# Reading an antibody interface with a STAS domain, swap by swap

The starting design is an antibody Fv, a pair of heavy and light variable domains, modelled against the loops and neighbouring helices of a STAS domain-containing protein from Gemmatimonadota. Nothing here is measured: structures and binding effects alike are computational predictions.

Target: MSSIAVVEAPVPSLVAPFRLTSDHRLDFRRASLEALAAAAQAGEPAVSIDLTRTIELDASGLGVLVLLQKRARERGLRTRLVNPARAVREMLQLTRLDSLFELVTLE

Starting design: VH: EVKLVESGGGLVQPGGSRKLSCAASGFTISSYAVAWVRQAPGKGPEWVAFIEGIAAYPYYADTVTGRFTISRENAKNTLYLEMSSLRSEDTAMYYCARDGKVRGFDGYLEYWGQGTSVTVSS VL: DVVMTQTPLSLPVSLGDQASISCRSSQSLVNDNGRTFLHWYLQKPGQSPKLLIYKVSKRASGVPDRFSGSGSGTDFTLKISRVEAEDLGVYFCSQAKSENPTFGGGTKLEIK

Predicted structure:
Amino acid sequence: MSSIAVVEAPVPSLVAPFRLTSDHRLDFRRASLEALAAAAQAGEPAVSIDLTRTIELDASGLGVLVLLQKRARERGLRTRLVNPARAVREMLQLTRLDSLFELVTLE
Amino acid sequence: EVKLVESGGGLVQPGGSRKLSCAASGFTISSYAVAWVRQAPGKGPEWVAFIEGIAAYPYYADTVTGRFTISRENAKNTLYLEMSSLRSEDTAMYYCARDGKVRGFDGYLEYWGQGTSVTVSS
Amino acid sequence: DVVMTQTPLSLPVSLGDQASISCRSSQSLVNDNGRTFLHWYLQKPGQSPKLLIYKVSKRASGVPDRFSGSGSGTDFTLKISRVEAEDLGVYFCSQAKSENPTFGGGTKLEIK
């Protein structure tokens, strides 16, 4: 058995929903903290959230991202946001929360 | 090698219920987005539902919302589609398919099963 | 919902011909980070669809280089530089930009 999957680095820790809003807040919060625990156990330098398909982010969703960042920092991990849309990037800039995250564009 | 094998189709009366299964092998089902796509006779494919990644967010076509439920059982590496309040327009071949991106979702279905047929007829 | 319109509905060819299939979307398929979610599938008679081209122009594994995809925004084209018998079937474009992905109606590539 040679391989189970073809993995291109980097692989995100968790995929965000299309709408990271109050409707998905609790499920996303749980999955984010699980992804953080898994990333920490694997010795990864960051927990990575894939925002490639995320089209909406409101205050609820942002609150979860901020919570994740605080918990990651407590464990010595960075929080990486992968492929954020322009609207998401602009919200982070306007709220001055962009410095909490590594904003990464990947292929 | 990646394989997807659907089962659970058959003949059902209008208003009835049916549960489809898709047994996955060659990959871990929770590492990819997986979908149900259907194709009515003589027609093009139609996305029915998909479920994303580790968080398992379900998404449904408007035509099935409230009647169908997508789920997966990670321990069995199996995707399910529970269908209720079936109508004649739900008659189709139902395919299970996997997105190509590990721990992601780019919306291209790289692997498809051979399908299971559901016929809704009185 | 994003409507995907394919032309032509049927494309009769001789083997060896160049073929060109058009796909138009009712909305731009480019998201805010510049990515385009347009994919192409081939369905041969009696088979499930198979991925051919993803993200406009990337060939899936095992797809010959005579297949190429292009386009932007709302207008997309699949080209086959020299049609072979195994290329016959129905071609579908698909958008997956939204949480409600949709397929085009199909283009049947068939022998004259």

Numbering runs sequentially along each chain, and antibody residues are marked heavy or light.

Heavy Phe50, Tyr59 and Phe105 gather around target Phe18, joined by light Glu99, which also forms a salt bridge with target Arg19. Both chains meet target Arg53 with aromatic rings and backbone hydrogen bonds. Heavy Tyr57 lies across target Pro17, His24, Asp27 and Phe28, while CDR-L1, the first light-chain binding loop, reaches target Thr52, Asn83, Ala85 and the C-terminus.

Each variant is built from and compared with the parent sequence, meaning the best design so far.

## 1. Heavy Tyr59→Pro + light Asn100→Ile

Is this variant better, worse or a tie?

Prediction: Better, and both swaps enter the parent sequence.

Heavy Tyr59 touches target Phe18 and hydrogen-bonds to its backbone; proline does neither. Light position 100 has no stable target contact before or after. Elsewhere, target Arg53 gains a salt bridge to heavy Glu52 and hydrogen bonds to the backbones of light Ser98 and Glu99. These may outweigh the losses, which include the bridge to target Arg19 and some heavy Tyr57 packing. Neither swap can be credited alone.

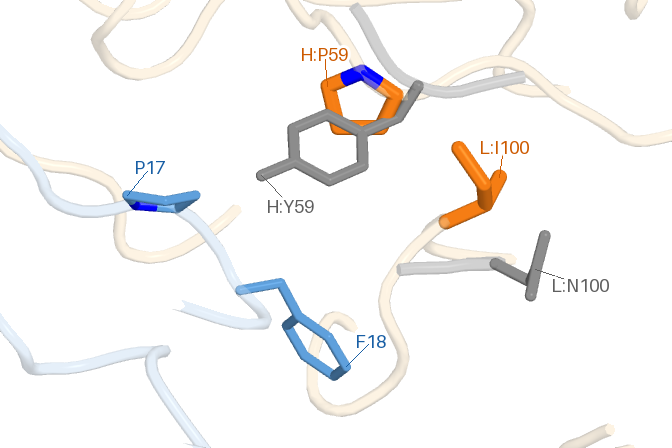
Heavy Tyr59→Pro + light Asn100→Ile, with old side chains gray, new ones orange, and target Pro17 and Phe18 blue. Throughout, dashed lines are the polar contacts of just the one model drawn; the text counts only contacts that most of the models share.

## 2. Heavy Ile54→Tyr

Is binding lost with this larger side chain?

Prediction: No, it is roughly preserved, and the parent sequence stays.

Tyrosine keeps isoleucine's contacts with target Leu14, Phe28 and Ala31, adds Pro17 and Asp27, and hydrogen-bonds to His24. However, the bridge from heavy Glu52 to target Arg53 disappears, possibly cancelling the gain.

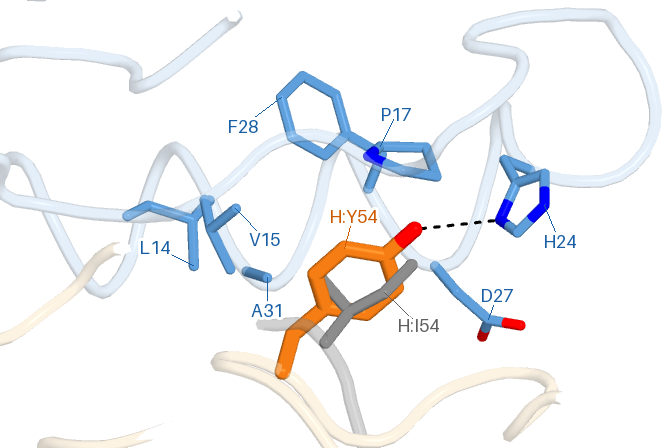
Heavy Ile54→Tyr among target Leu14, Pro17, His24, Asp27, Phe28 and Ala31.

## 3. Light Glu99→Gln

What should we expect from removing this charge?

Prediction: Binding is likely comparable to the parent sequence, which is retained.

Both residues rest against target Phe18 and hydrogen-bond to target Arg53 through their backbone, and neither interaction needs a charge. A few new contacts elsewhere bring no clear benefit.

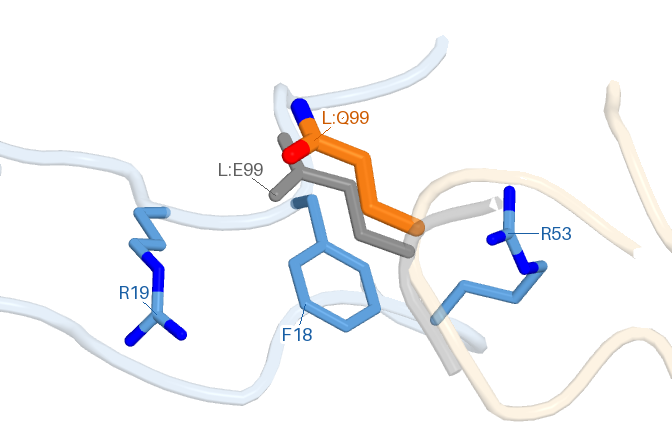
Light Glu99→Gln beside target Phe18, Arg19 and Arg53.

## 4. Heavy Gly53→Leu + heavy Phe105→Trp

Are these swaps tolerated without loss of affinity?

Prediction: No, modelled affinity falls, and both are dropped.

Leucine presses against target Val15, which glycine only grazes, and tryptophan meets target Arg53 as phenylalanine does. Meanwhile heavy Val102 leaves target Val11, and light Phe37 leaves target Arg53. Added bulk may displace neighbours, though either swap could be responsible.

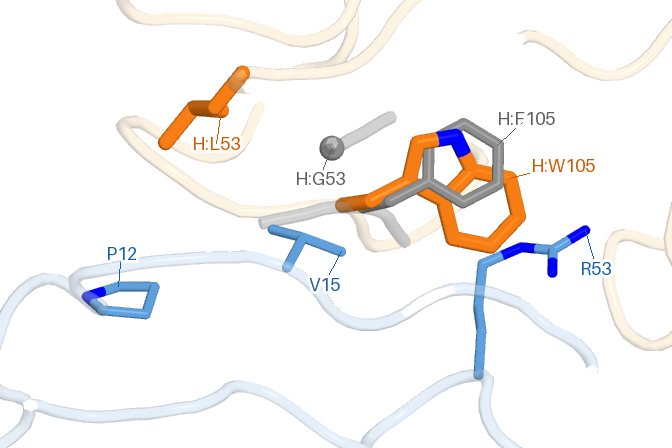
Heavy Gly53→Leu + heavy Phe105→Trp with target Pro12, Val15 and Arg53.

## 5. Heavy Val102→Thr + light Asn33→Leu

Does this pair improve recognition of the target?

Prediction: No, recognition is about the same, and neither swap is kept.

Threonine, shaped much like valine, still touches target Val11. Leucine stays against target Asn83 but lacks the amide that bonds to its backbone. Elsewhere, light Asp32 gains a hydrogen bond and light Asn31 loses one, among changes that may roughly balance.

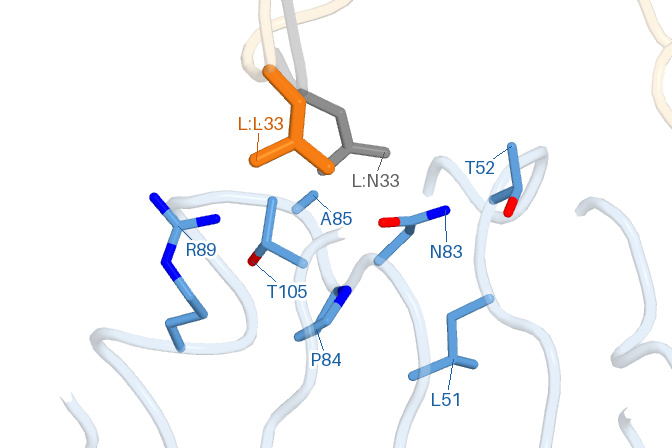
Light Asn33→Leu near target Asn83, Pro84, Arg89 and Thr105.

## 6. Heavy Glu52→Tyr + light Asn31→His + light Glu99→Asp

Which tag fits this trio: better, worse or tie?

Prediction: Worse, so the parent sequence stands.

Heavy Tyr52 still touches target Val15 but cannot form glutamate's salt bridge with target Arg53. Light Asp99 keeps target Phe18 but loses its backbone bond to that arginine. Light His31 exchanges a hydrogen bond to target Thr52 for contact with target Arg53 and Ile55. Lost polar interactions are a plausible cause, but no swap is isolated.

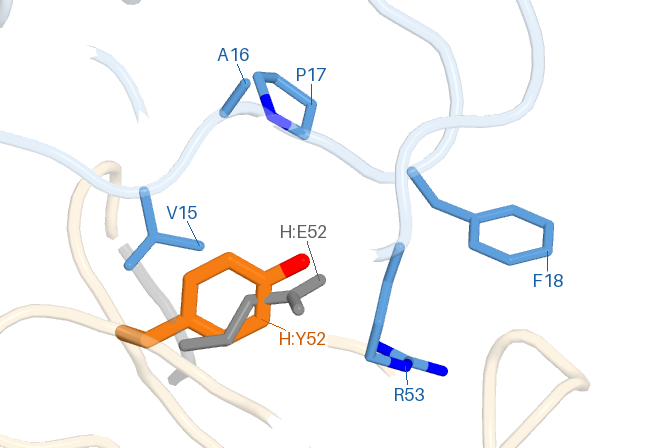
Heavy Glu52→Tyr near target Val15, Phe18 and Arg53.

## 7. Heavy Gly53→Ser + light Ser98→Tyr

Is binding lost when these small residues grow?

Prediction: Yes, it declines sharply, and the variant is discarded.

In the parent sequence, heavy Gly53 brushes target Val15 and the light Ser98 backbone bonds to target Arg53. The variant cannot be placed reliably on the target, so crowding is only a guess. Notice, though, that both variants replacing heavy Gly53 fare poorly.

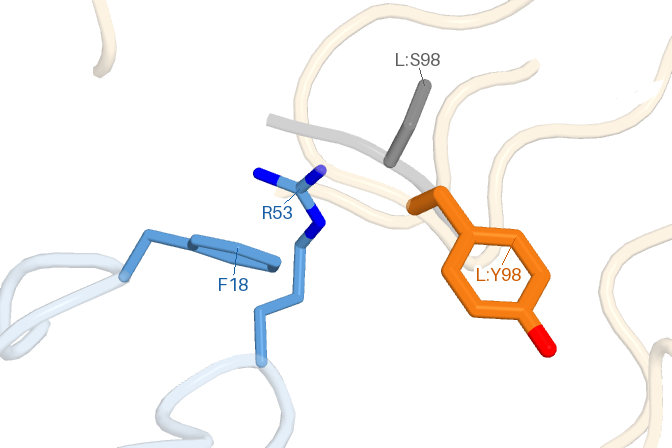
Light Ser98→Tyr with target Phe18 and Arg53.

## 8. Light Asn31→Asp

How should an acid here compare with the amide?

Prediction: Binding is likely improved, and the swap is carried forward.

Aspartate gives up the hydrogen bond to the target Thr52 backbone and now only skims that residue. However, light Asp32 bonds to the backbone of target Arg86, and heavy Tyr57 to that of target Val15. The antibody may settle more favourably, and negative charge may suit a surface bearing target Arg53, Arg86 and Arg89.

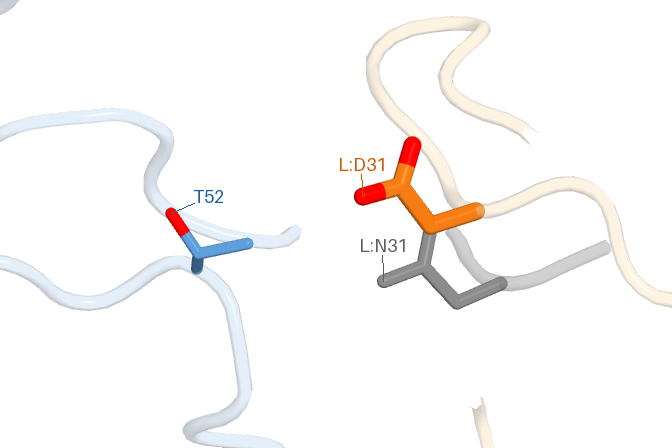
Light Asn31→Asp beside target Thr52.

## 9. Light Glu99→Lys

Is this charge reversal tolerated without loss of affinity?

Prediction: No, computed affinity drops, and glutamate stays.

In the current parent sequence, light Glu99 again forms a salt bridge with target Arg19. Lysine keeps the contacts with target Phe18 and Arg53 but loses that bridge. Since neutral glutamine ties in an earlier background, repulsion from the nearby arginines may be part of the cost.

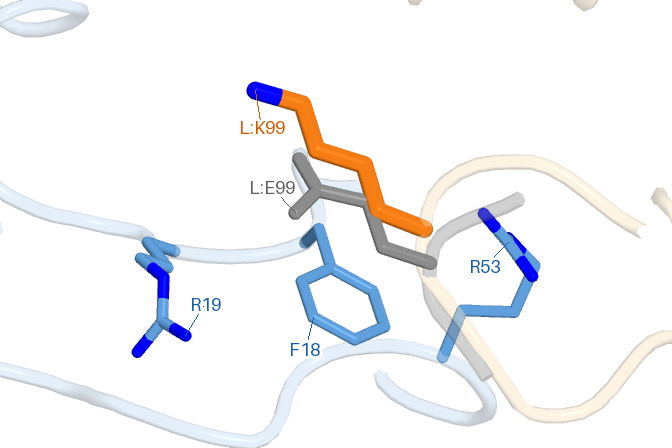
Light Glu99→Lys beside target Phe18, Arg19 and Arg53.

## 10. Light Asp32→Asn + light Glu99→Val

Does removing both acids improve recognition?

Prediction: No, recognition worsens greatly, and neither swap is kept.

Light Asp32 normally touches target Ala85 and Arg86, bonding to the latter's backbone, while light Glu99 engages target Phe18, Arg19 and Arg53. The variant yields no trustworthy bound arrangement, so new contacts cannot explain the result. Losing negative charge beside these arginines may contribute.

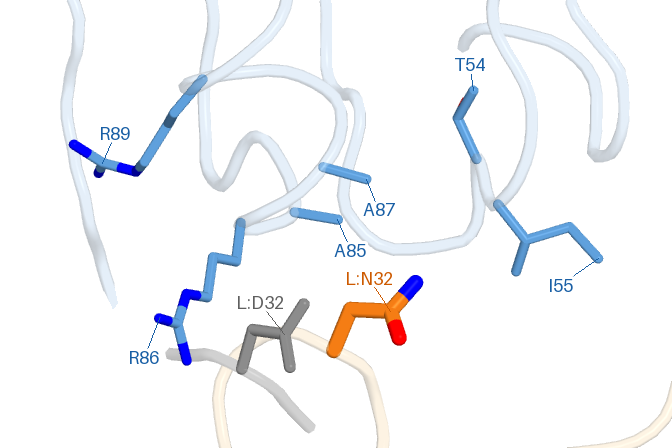
Light Asp32→Asn with target Ala85, Arg86, Ala87 and Arg89.

## 11. Light Asp32→Tyr

Is an aromatic ring here better, worse or a tie?

Prediction: Worse, so aspartate remains.

Tyrosine keeps contact with target Ala85 and Arg86 and reaches Arg89. Yet the hydrogen bond to the target Arg86 backbone goes, as does the one between light Asn33 and target Arg89. This patch appears to prefer a compact acid to a broader ring.

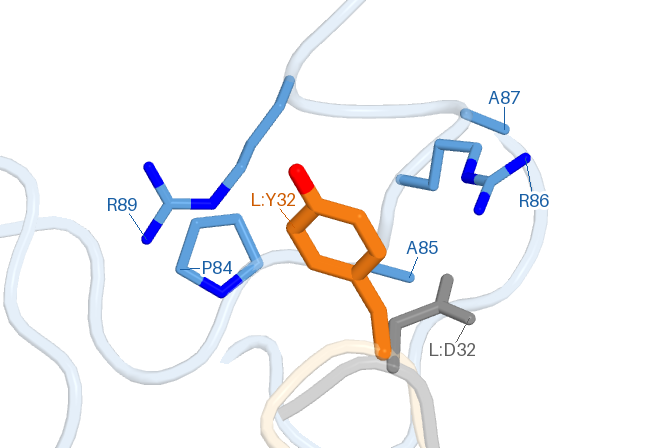
Light Asp32→Tyr near target Ala85, Arg86 and Arg89.

## 12. Heavy Arg103→Phe

Is binding lost with phenylalanine here?

Prediction: Yes, binding declines, and arginine is retained.

Arginine lies against target Val11, and phenylalanine touches both Val11 and Pro12, so the contacts do not explain the decline. Arginine's charge or hydrogen-bonding ability may supply something a nonpolar ring cannot.

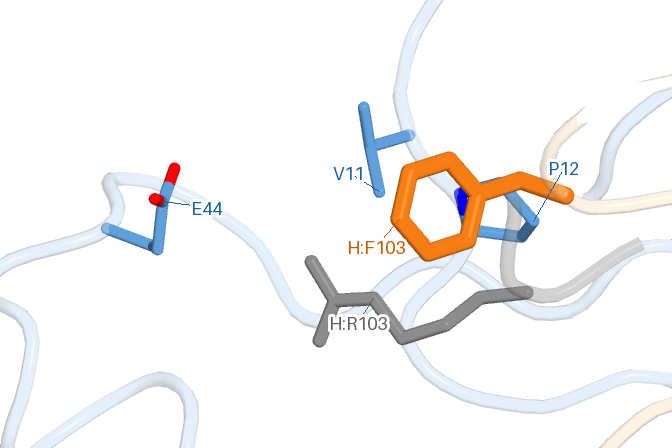
Heavy Arg103→Phe with target Val11, Pro12 and Glu44.

## 13. Heavy Glu52→Ile + heavy Pro59→Tyr

What should we expect relative to the parent sequence?

Prediction: Binding is likely much improved, and both swaps are carried forward.

Isoleucine gives up target Val15 and the salt bridge to Arg53, meeting target Phe18 instead. The restored heavy Tyr59 touches that phenylalanine and bonds to its backbone, and heavy Phe50 and Phe105 close in too. Target Arg53 exchanges a backbone partner, light Glu99, for light Lys97.

Enclosing a hydrophobic ring plausibly outweighs the lost bridge, though the swaps cannot be separated. Proline's earlier success within a pair does not establish that proline itself helps.

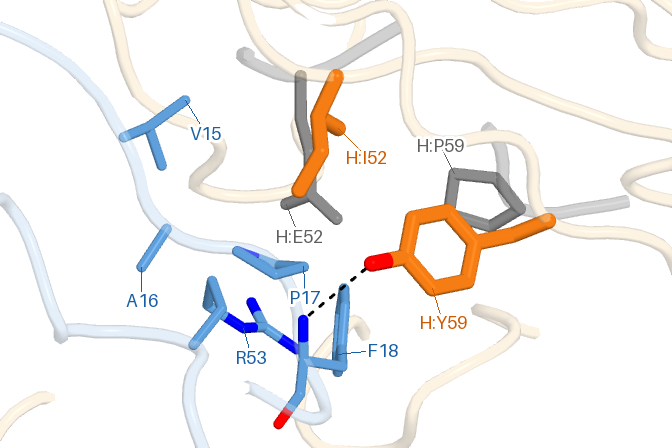
Heavy Glu52→Ile + heavy Pro59→Tyr around target Val15, Pro17, Phe18 and Arg53.

## 14. Heavy Ile54→Pro

Is proline tolerated here without loss of affinity?

Prediction: No, affinity is expected to fall, and isoleucine stays.

Contact shifts from target Ala31 to Leu14, and light Asp32 loses a salt bridge it now makes with target Arg86. Because tyrosine is tolerated at this position, proline's backbone constraint is a likelier cause than a strict need for isoleucine.

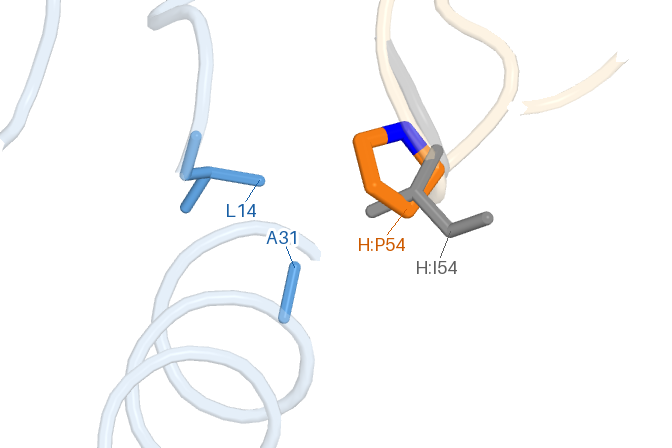
Heavy Ile54→Pro with target Leu14 and Ala31.

## 15. Heavy Pro58→Lys + heavy Val102→Arg

Do these positive charges improve recognition?

Prediction: No, recognition is essentially unaffected, and the parent sequence stays.

Lysine grazes target His24, where proline has no lasting contact, and arginine meets target Val11 more loosely than valine does. Heavy Ala55 and Tyr57 gain hydrogen bonds to target Arg30 and Val15, respectively. Lost contacts with target Phe18, Ala31 and Arg86 may offset them.

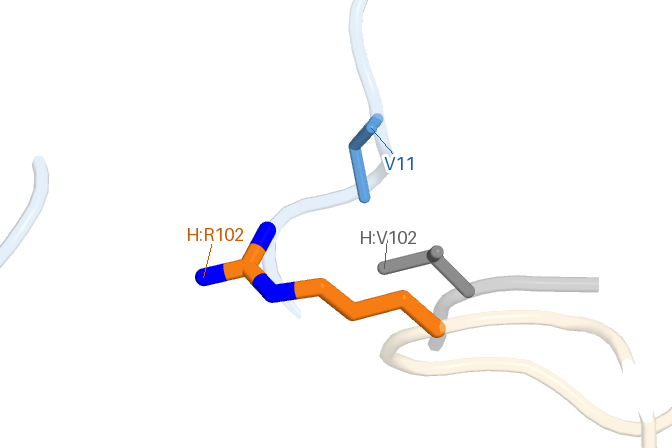
Heavy Val102→Arg beside target Val11.

## 16. Heavy Tyr59→Ile + heavy Phe105→Val + light Ser98→Asp

Would you call this better, worse or a tie?

Prediction: Far worse, and all three swaps are dropped.

Heavy Ile59 still touches target Phe18 but has no hydroxyl to bond to its backbone. Heavy Val105 keeps target Arg53 and loses Phe18. Light Asp98 preserves serine's backbone bond to target Arg53. Stripping aromatic neighbours from target Phe18 is a plausible explanation, although the new acid may also contribute.

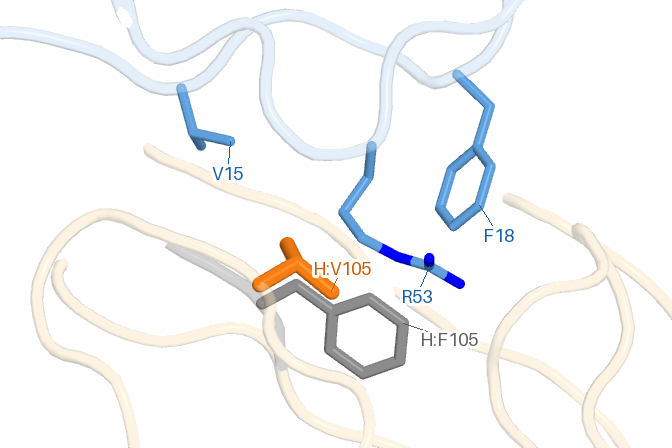
Heavy Phe105→Val with target Val15, Phe18 and Arg53.

## 17. Heavy Pro58→Lys + heavy Gly100→Ala + heavy Lys101→Gln

Is binding lost with this combination?

Prediction: No, it is gained, and all three swaps are kept.

Heavy Gln101 gives up lysine's salt bridge with target Asp50 and only brushes target Val11 and Pro12. Heavy Ala100, like glycine, makes no stable contact, and heavy Lys58 again grazes target His24. The backbones of heavy Ile54 and Ala55 now bond to target Arg30, and heavy Tyr57 to the target Val15 backbone, while heavy Phe50, Ile52 and Phe105 release target Phe18.

The benefit may come indirectly, through loop shape. Heavy Lys58 also appears in a variant that ties, so it cannot claim the gain alone.

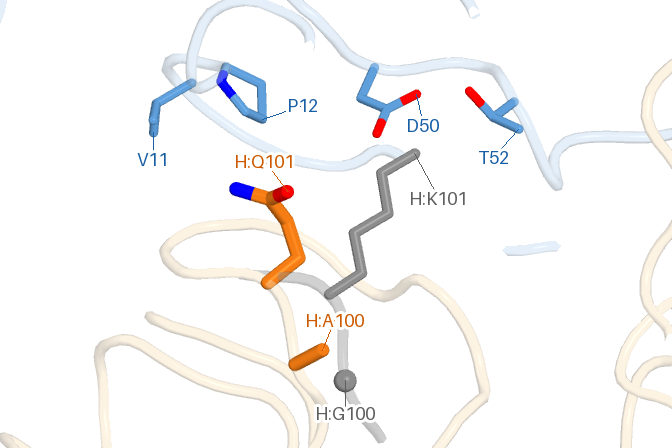
Heavy Gly100→Ala + heavy Lys101→Gln with target Val11, Pro12, Asp50 and Thr52.

## What this target wants from a binder

Variant 17 is the best design overall, predicted to bind far better than the start, with a confidently modelled interface. It carries heavy Glu52→Ile + Pro58→Lys + Gly100→Ala + Lys101→Gln and light Asn31→Asp + Asn100→Ile.

Final design: VH: EVKLVESGGGLVQPGGSRKLSCAASGFTISSYAVAWVRQAPGKGPEWVAFIIGIAAYKYYADTVTGRFTISRENAKNTLYLEMSSLRSEDTAMYYCARDAQVRGFDGYLEYWGQGTSVTVSS VL: DVVMTQTPLSLPVSLGDQASISCRSSQSLVDDNGRTFLHWYLQKPGQSPKLLIYKVSKRASGVPDRFSGSGSGTDFTLKISRVEAEDLGVYFCSQAKSEIPTFGGGTKLEIK

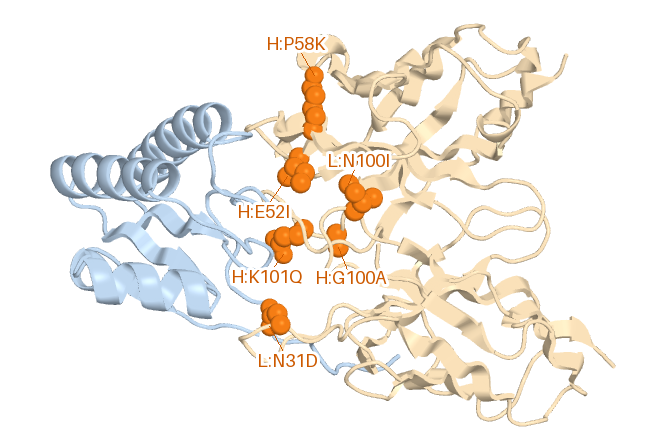
The whole final complex, with the target pale blue, the antibody pale orange and side chains that differ from the start as orange spheres.

On the heavy chain, the predictions favour side chains that combine packing with hydrogen bonds to the target backbone: Tyr59 at target Phe18, Tyr57 at target Val15, and Arg103 along target Val11 and Pro12. The backbones of heavy Ile54 and Ala55 hold target Arg30. Target Arg53 is held by the heavy Phe105 ring and the backbones of light Ala96, Ser98 and Glu99, and needs no salt bridge from heavy position 52, where isoleucine does well alongside heavy Tyr59.

On the light chain, they favour small acids at positions 31 and 32, and glutamate at 99, where glutamine is tolerated in one background. Polar light Asn33 and Arg35 add hydrogen bonds around target Asn83, Arg89 and the C-terminus.

The predictions argue against lysine at light 99, tyrosine at light 32, phenylalanine at heavy 103 and proline at heavy 54. With less certainty, because the swaps come in groups, they also disfavour enlarging heavy Gly53 or light Ser98, removing the acids at both light 32 and 99, and replacing the rings at heavy 59 and 105 together with smaller aliphatic side chains.